# Variants of an antibody Fv against a PqqD family protein

The starting design was an antibody Fv that lay across the strands and adjoining loops of its target, a PqqD family protein from Pseudomonadota.

Starting design: VH: QVQLVQSGAEVKKPGASVKVSCKAFGYTFQRSILHWVRQAPGQGLEWVGWILPDYEFPRYAQKFQGRVTMTRDTSISTAYMELSRLRSDDTAVYYCARPYQLDGKISYSWGQGTMVTVSS VL: DIQMTQSPSSVSASVGDRVTIACQASQYIGKFLNWYQQRPGKAPQLLIYKASNLGSGVPSRFSGSGSGTDFTLTINSLQPEDFATYYCQQPTFDSGTFGGGTKLEIK

Target: MNLTDRVAIPAQVMARQVGKETVILDLASGTYFGLDPVGARIWILLSEGKTVGEICRTMLDEYEVEPAPLEKDVLSLLQTLERQGLVKIEAA

Backbone model:
Amino acid sequence: MNLTDRVAIPAQVMARQVGKETVILDLASGTYFGLDPVGARIWILLSEGKTVGEICRTMLDEYEVEPAPLEKDVLSLLQTLERQGLVKIEAA
Amino acid sequence: QVQLVQSGAEVKKPGASVKVSCKAFGYTFQRSILHWVRQAPGQGLEWVGWILPDYEFPRYAQKFQGRVTMTRDTSISTAYMELSRLRSDDTAVYYCARPYQLDGKISYSWGQGTMVTVSS
Amino acid sequence: DIQMTQSPSSVSASVGDRVTIACQASQYIGKFLNWYQQRPGKAPQLLIYKASNLGSGVPSRFSGSGSGTDFTLTINSLQPEDFATYYCQQPTFDSGTFGGGTKLEIK
């Protein structure tokens, strides 16, 4: 996964607020995953069509966090979502 | 590879309630939605609702809103559908169903069905 | 709720025939349409998901097509085990409406 990669959300994947979490549901597979508020912000940035690098930079601008831990957390989340089939990683 | 086993047939009078159980057996690798679907004798399939078992987060068809409650008990891997204020037209087989992946393709596991008969 | 209209309600055909079943949604649903087969006395089985993807273990004589509001299930070279009732379904976050079904009978 490269910082220039884009992240596509399959059209059948939808999100809804459930308590303090945002639940991402693939309507075709029935697979779902819960996101805390930070993860939910990353999801919004994905839905705007940003590259992996653009997501990381935006999160660094919006949150008081160290760059290396943030980048690691973003990449880990995206890899997890890809394994669940909730996103598709595309080369730019 | 999830097996779904439902509770046995029920006979109820109009105005009563029924609670159908759906117990899951086998390994569940990923989180997946659980549907409830019914079929009146000689009729088509009718979606009742679904639940996200990990969140106890249900959605109901508009027709059943206010009469149906979907819950679960994760300690025994069991989901429940309760339908209240029963009418004769609620007579149906009630199914639970859960999607799963096999060889990269989607499949569904269905319970055996629970016959609910509503008669005076 | 989205309304799903299937046609025809029944069809008679012979082994080896090609059969086409239609499903129309009351609103745009993209490709979010499933097809199910139900044999008498059995629970339904998934045939097609996302309009055109074969479910696990489904024979290649089944195919699905369409997008938007108009969808088609096609069965090429009918086999004796294909005589069943077929349902389309639109799954959404807030509903999962089924079509009225199409009963496929031996001629």
């Amino acid at each position: 996964m490269n910082l220039t990669d884009r992240v596509a959300i399959p059209a059948q994947v939808m999100a809804r607020q459930v308590g303090k979490e945002t639940v991402i549901l693939d309507l075709a597979s029935g697979t779902y995953f819960g996101l805390d508020p930070v993860g939910a912000r990353i999801w919004i940035l994905l839905s705007e069509g940003k590259t992996v690098g653009e997501i990381c930079r935006t999160m660094l601008d919006e949150y008081e966090v160290e760059p290396a831990p943030l980048e690691k957390d973003v990449l880990s989340l995206l890899q997890t979502l890809e394994r669940q089939g909730l996103v598709k990683i595309e080369a730019a | 590879q999830v097996q779904l086993v439902q509770s046995g047939a029920e006979v109820k009078k109009p105005g009563a309630s029924v609670k159908v159980s759906c117990k899951a057996f086998g390994y569940t690798f990923q989180r997946s939605i659980l549907h409830w679907v019914r079929q009146a004798p000689g009729q088509g399939l009718e979606w009742v609702g679904w639940i996200l078992p990990d969140y106890e987060f249900p959605r109901y068809a508009q027709k059943f809103q206010g009469r149906v409650t979907m819950t679960r008990d994760t300690s025994i891997s069991t989901a429940y559908m309760e339908l209240s204020r029963l009418r004769s037209d609620d007579t149906a087989v009630y199914y639970c169903a859960r999607p799963y992946q096999l060889d990269g393709k989607i499949s569904y596991s269905w319970g055996q069905g629970t016959m609910v008969t509503v008669s005076s | 709720d989205i309304q799903m209209t299937q046609s025809p309600s029944s069809v008679s055909a012979s082994v080896g025939d090609r059969v086409t079943i239609a499903c129309q949604a009351s609103q745009y649903i993209g490709k979010f349409l499933n097809w199910y087969q139900q044999r008498p006395g059995k629970a339904p089985q998934l045939l097609i998901y996302k309009a055109s993807n074969l479910g696990s273990g489904v024979p290649s004589r089944f195919s699905g097509s369409g997008s938007g509001t108009d969808f088609t299930l096609t069965i090429n070279s009918l086999q004796p085990e294909d005589f069943a009732t077929y349902y389309c379904q639109q799954p959404t976050f807030d509903s999962g409406t089924f079509g009225g079904g199409t009963k496929l009978e031996i001629k």

All structures and binding effects were computed, not measured. Numbering is sequential along each chain rather than by an antibody scheme, and binder residues are marked VH or VL.

VH R31 and VH I33 made backbone-to-backbone hydrogen bonds with target Y32 and G30, respectively. CDR-H2 gathered around target Y32 and reached to V18, E21 and V23, while CDR-H3 rested on target S29. VL F32 and VL K50 met the target near Q12, VL F93 covered target M14, R16 and L25, and VL D94 formed a salt bridge with that arginine.

Each step added one mutation to the reference, meaning the best design up to that point.

## Step 1: VH Y55R

In CDR-H2, VH Y55 lay against target V18, E21, V23 and Y32 and hydrogen-bonded to the glutamate. The prediction for Y55R was a worse binder, and tyrosine stayed.

The variant could not be placed reliably. Arginine might have paired with target E21, but it probably covered the valines less well than a ring did.

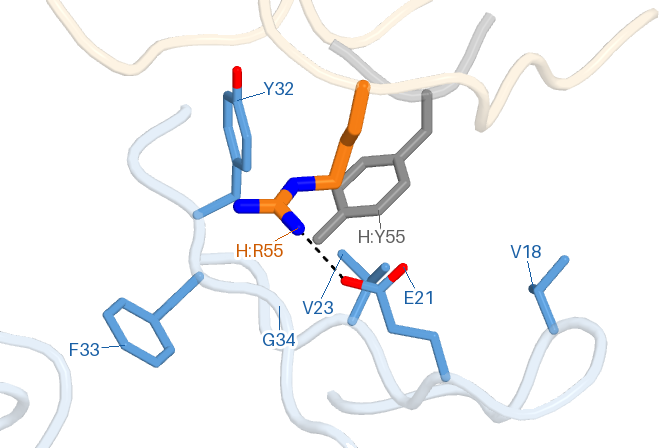
VH Y55R, with the old side chain in gray, the new one in orange, and target V18, E21, V23, Y32, F33 and G34 in blue. Throughout, dashed lines are the polar contacts of just the one model drawn; a bond that most other predictions lack is treated as absent in the text.

## Step 2: VH S32G

VH S32, in CDR-H1, only grazed target G30 and Y32. If the binder took on S32G, its engagement was expected to be preserved, so the reference stood.

Glycine made the same light contacts. Elsewhere VH I33 gained target L25, and CDR-H3 added contacts with target A28 and S29, but VH R31 lost its backbone bond to target Y32. These shifts may have cancelled out.

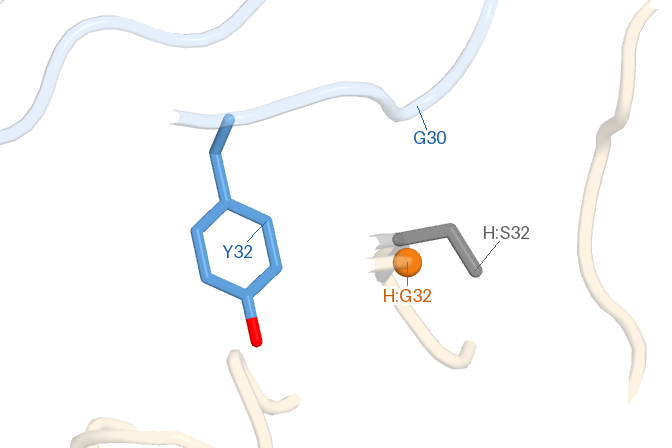
VH S32G beside target G30 and Y32.

## Step 3: VL P91L

VL P91, in CDR-L3, brushed the target's loop residue L27. As a result of P91L, predicted affinity was gained, and this variant became the reference.

Leucine touched target L27 just as lightly, so the contacts did not explain the gain. Removing proline's backbone restraint may have let CDR-L3 settle more comfortably.

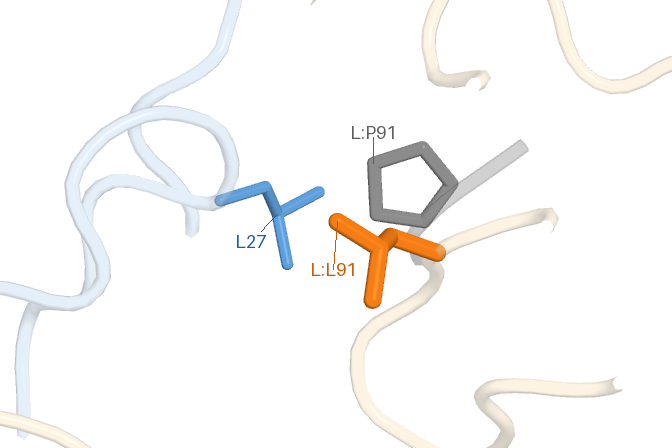
VL P91L near target L27.

## Step 4: VH S32H

VH S32 now sat at the fringe of target G30, T31 and Y32. In terms of computed binding, S32H was neither a gain nor a loss, and it was not kept.

Histidine remained just as peripheral. With glycine also tolerated, side-chain size seemed to matter little here.

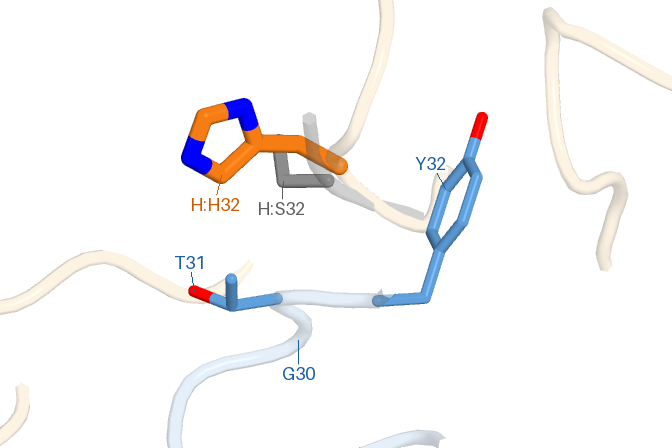
VH S32H with target G30, T31 and Y32.

## Step 5: VL F93Y

In the reference, VL F93 of CDR-L3 leaned on the target's strand residues R16 and L25. What F93Y did, basically, was reduce predicted binding, so phenylalanine was retained.

No dependable binding geometry emerged. Tyrosine adds only a hydroxyl, which may have been crowded or buried without a hydrogen-bond partner.

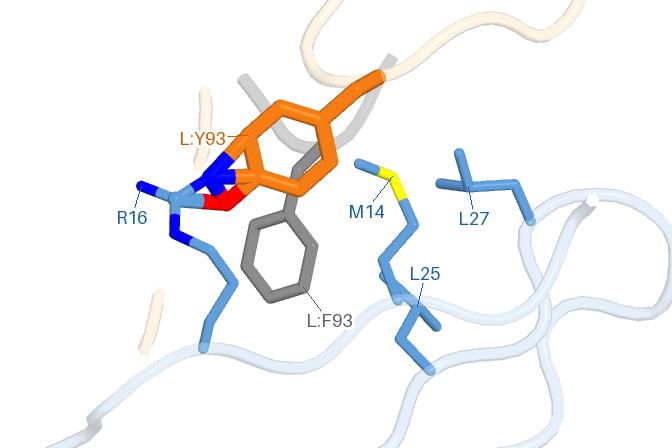
VL F93Y with target M14, R16, L25 and L27.

## Step 6: VH I33E

VH I33, in CDR-H1, rested on target G30 and shared a backbone hydrogen bond with it. I33E gave a far worse binder in the prediction and was dropped.

Its placement was too uncertain to read. A likely difficulty was stripping water from a carboxylate close to target L25 and the loop's backbone carbonyls, which offer an acid nothing in return.

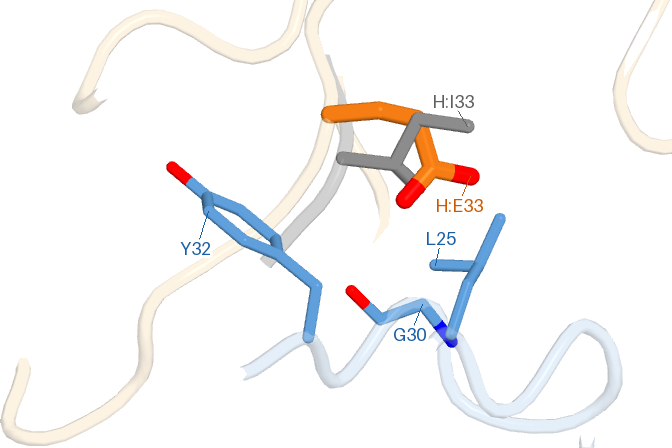
VH I33E alongside target L25, G30 and Y32.

## Step 7: VH R31K

VH R31, also in CDR-H1, lay against target Y32 with their backbones hydrogen-bonded. With R31K in place, engagement was predicted to hold steady, and the reference was unchanged.

Lysine reproduced both interactions. Presumably either long, basic side chain could rest on the tyrosine while the main chain supplied the bond.

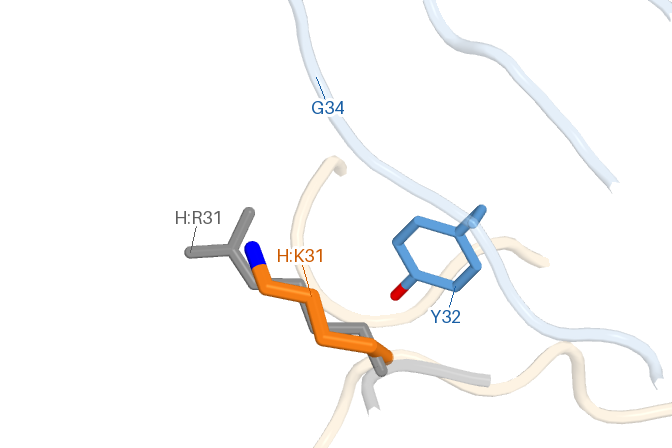
VH R31K with target Y32 and G34.

## Step 8: VH Y100D

VH Y100, in CDR-H3, made only glancing contact with target S29. Modelled affinity was neither gained nor lost through Y100D, which was set aside.

Aspartate found no lasting partner on the target, while VL F93 picked up target M14. The ring had apparently contributed little to the interface.

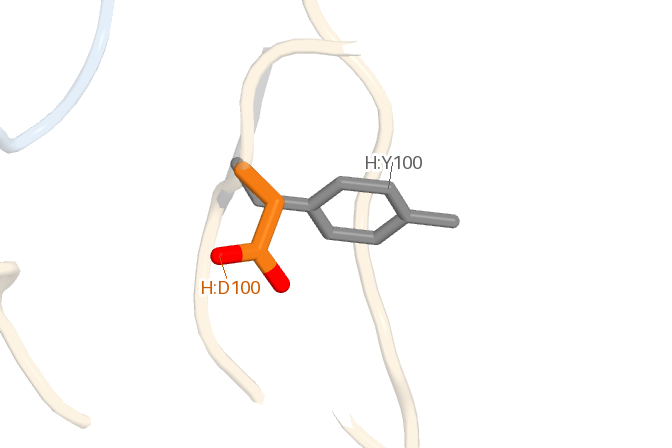
VH Y100D, with no target residue close enough to be drawn.

## Step 9: VL T92W

VL T92, in CDR-L3, was just within reach of target L27. For predicted binding, T92W was a large setback relative to the reference, and threonine stayed.

The complex could not be modelled with confidence. The bulky indole may have been impossible to fit without rearranging the loop.

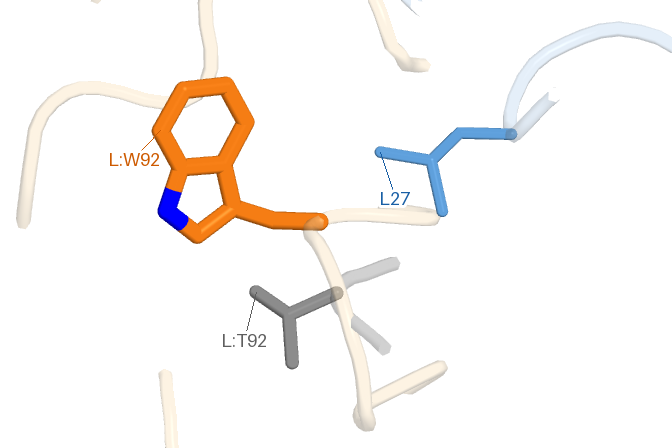
VL T92W next to target L27.

## Step 10: VH D54P

VH D54, in CDR-H2, sat against target Y32 and hydrogen-bonded to it through both backbone and side chain. What D54P did was cut predicted binding sharply, and it was rejected.

There was no trustworthy arrangement to inspect. Proline lacks both the carboxylate and the amide hydrogen, so it probably removed these bonds and may also have distorted the loop.

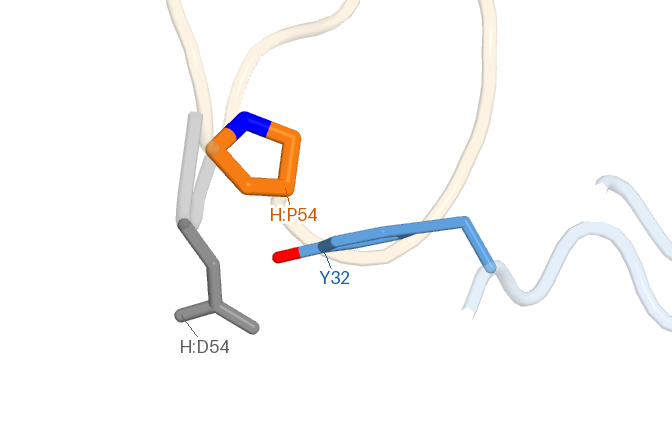
VH D54P with target Y32.

## Step 11: VH I33R

VH I33 still met the target at G30, through packing and the backbone hydrogen bond. I33R came out as a better predicted binder and joined VL P91L in the reference.

Arginine kept the backbone bond, lay along target L25 and L27, and hydrogen-bonded to the backbone of the latter. VL F93 also gained target M14. Arginine's long aliphatic stem likely suited the leucines, while its tip could donate to a carbonyl, which neither isoleucine nor glutamate could do.

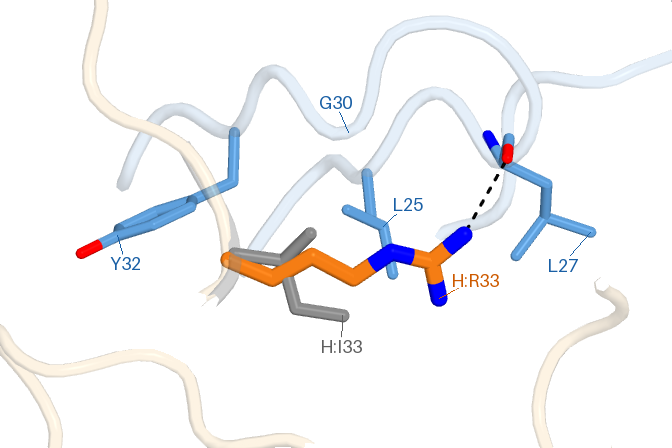
VH I33R among target L25, L27, G30 and Y32.

## Step 12: VL F32L

VL F32, in CDR-L1, contacted the target's loop residues Q12 and L27. If the binder took on F32L, its engagement was expected to be enhanced, so the mutation was carried forward.

Leucine held both contacts and added target A28. A smaller, branched side chain probably fitted between these loops better than a flat ring.

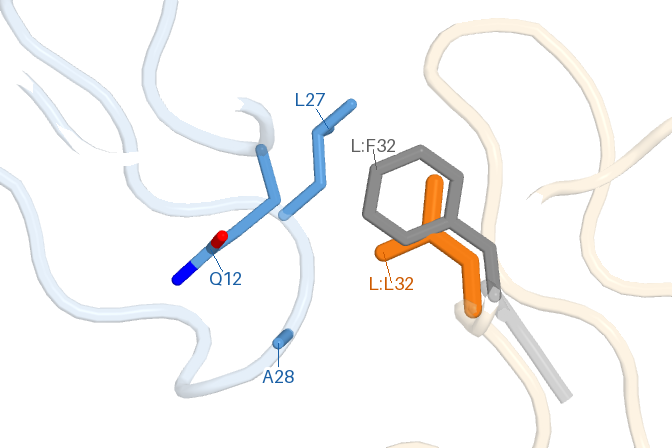
VL F32L with target Q12, L27 and A28.

## Step 13: VL T92Y

VL T92 still only skimmed target L27. As a result of T92Y, computed affinity was lost, and the reference stood.

Tyrosine made no persistent target contact, and its neighbor VL F93 came away from target R16 and L25. A salt bridge from VL D94 to target R16 and a contact from VH L52 to target L25 appeared but evidently did not compensate. Taken with the tryptophan result, this suggested that a large ring here disturbed the presentation of VL F93.

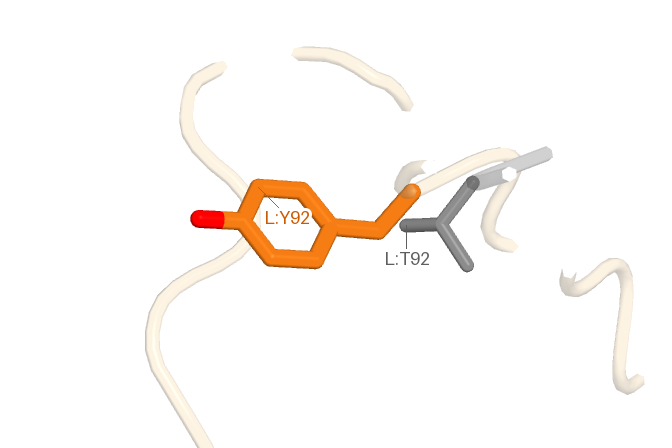
VL T92Y, with no target residue near enough to show.

## Step 14: VH Q30T

VH Q30, in CDR-H1, now made faint contact with the target's helix residue Q84. In terms of predicted binding, Q30T was level with the reference and was not adopted.

Threonine settled against target T31 and Q84. The closer contact brought no clear benefit, perhaps because it lay at the rim of the site.

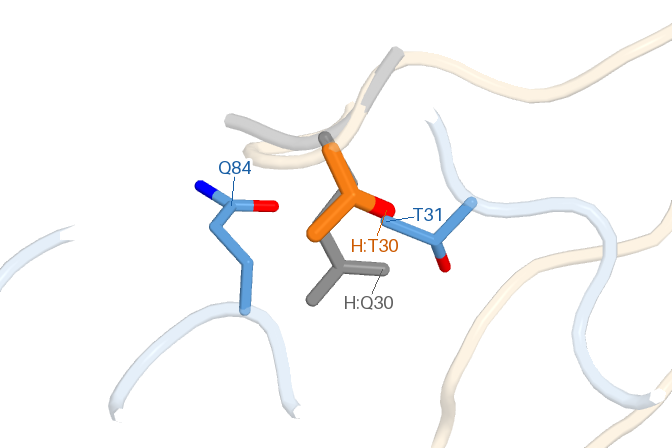
VH Q30T beside target T31 and Q84.

## Step 15: VH Y55T

VH Y55 still spanned target V18, E21, V23 and Y32, with its hydrogen bond to the glutamate. Basically, Y55T greatly reduced modelled binding, and it was discarded.

Threonine reached only target V23. Since the longer arginine had also fared worse, the position seemed to need tyrosine's broad ring and terminal hydroxyl as well as its reach.

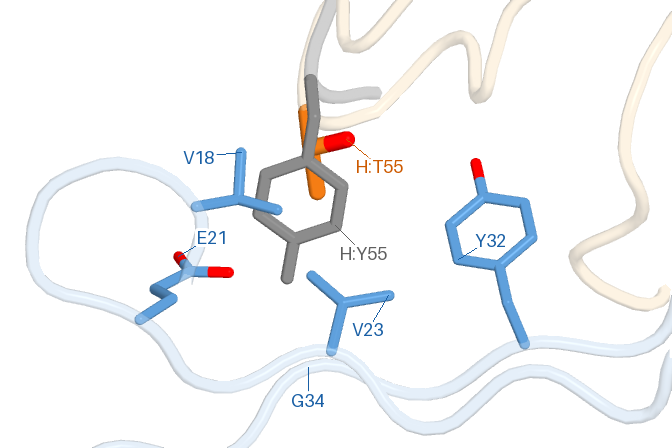
VH Y55T with target V18, E21, V23, Y32 and G34.

## Step 16: VH L52P

VH L52 formed part of the CDR-H2 surface against target Y32. L52P yielded a far worse predicted binder, so leucine remained.

The model gave no reliable view of the new contacts. A proline directly before VH P53 may have forced the loop out of the shape that cradled the target's tyrosine.

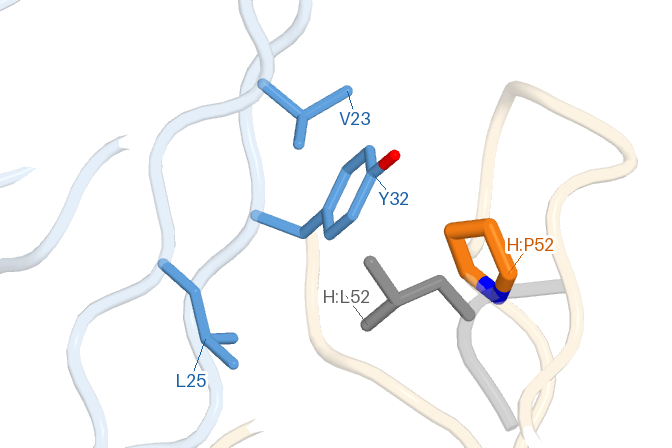
VH L52P near target V23, L25 and Y32.

## Step 17: VL L32Y

VL L32 nestled against target Q12, L27 and A28. With L32Y, engagement was predicted to be impaired, and the reference kept leucine.

Tyrosine hydrogen-bonded to the backbone of target A11 and Q12 and still contacted target Q12 and L27, but like phenylalanine it missed target A28. VH R33 also lost its packing with target L27, as did VH Y55 with target E21. Fit apparently counted for more than the added hydrogen bonds.

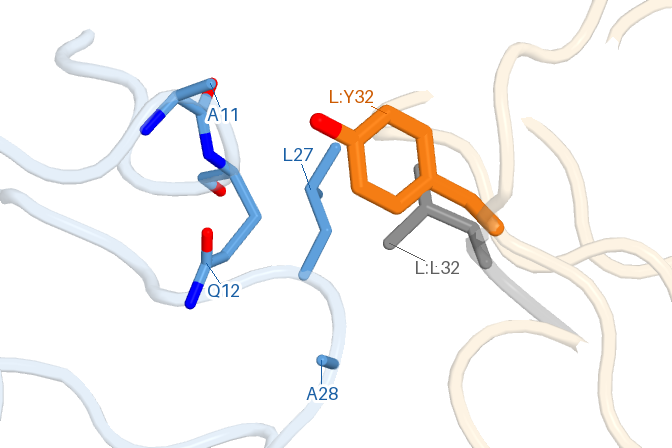
VL L32Y with target A11, Q12, L27 and A28.

## The final design: VH I33R + VL F32L + VL P91L

The best variant in the series ranked far above the start in predicted binding, with moderate confidence in its modelled interface.

Final design: VH: QVQLVQSGAEVKKPGASVKVSCKAFGYTFQRSRLHWVRQAPGQGLEWVGWILPDYEFPRYAQKFQGRVTMTRDTSISTAYMELSRLRSDDTAVYYCARPYQLDGKISYSWGQGTMVTVSS VL: DIQMTQSPSSVSASVGDRVTIACQASQYIGKLLNWYQQRPGKAPQLLIYKASNLGSGVPSRFSGSGSGTDFTLTINSLQPEDFATYYCQQLTFDSGTFGGGTKLEIK

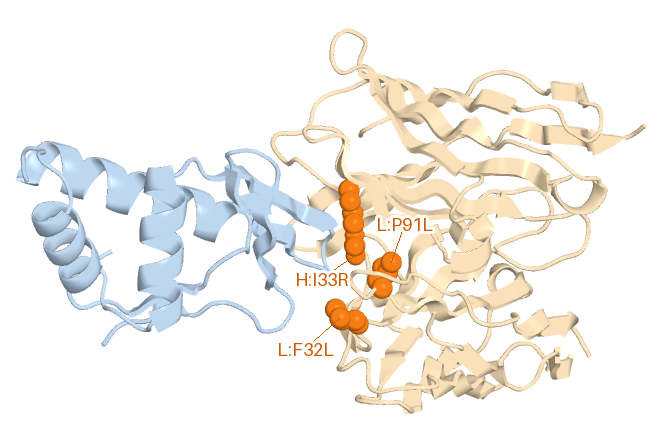
The whole final complex, with the target in pale blue, the binder in pale orange, and side chains that differ from the start as orange spheres.

## What this target wanted from a binder

The predictions favored a binder that enclosed target Y32 and followed the neighboring loop from L27 to G30. CDR-H1 supplied backbone hydrogen bonds, with arginine or lysine serving at VH 31. CDR-H2 did best with leucine at VH 52, a hydrogen-bonding aspartate at VH 54, and tyrosine at VH 55 to cover target V18 and V23 while bonding to target E21.

Around target L25 and L27, the models preferred a long hydrogen-bond donor, arginine, at VH 33, a compact leucine at VL 32, and phenylalanine at VL 93. Leucine also outranked proline at VL 91, for no reason evident in the contacts. VH 30, 32 and 100 tolerated the replacements tried without improving.

The predictions argued against proline at VH 52 or 54, an acid at VH 33, loss of the ring at VH 55, an added hydroxyl at VL 93, and aromatic bulk at VL 32 or 92.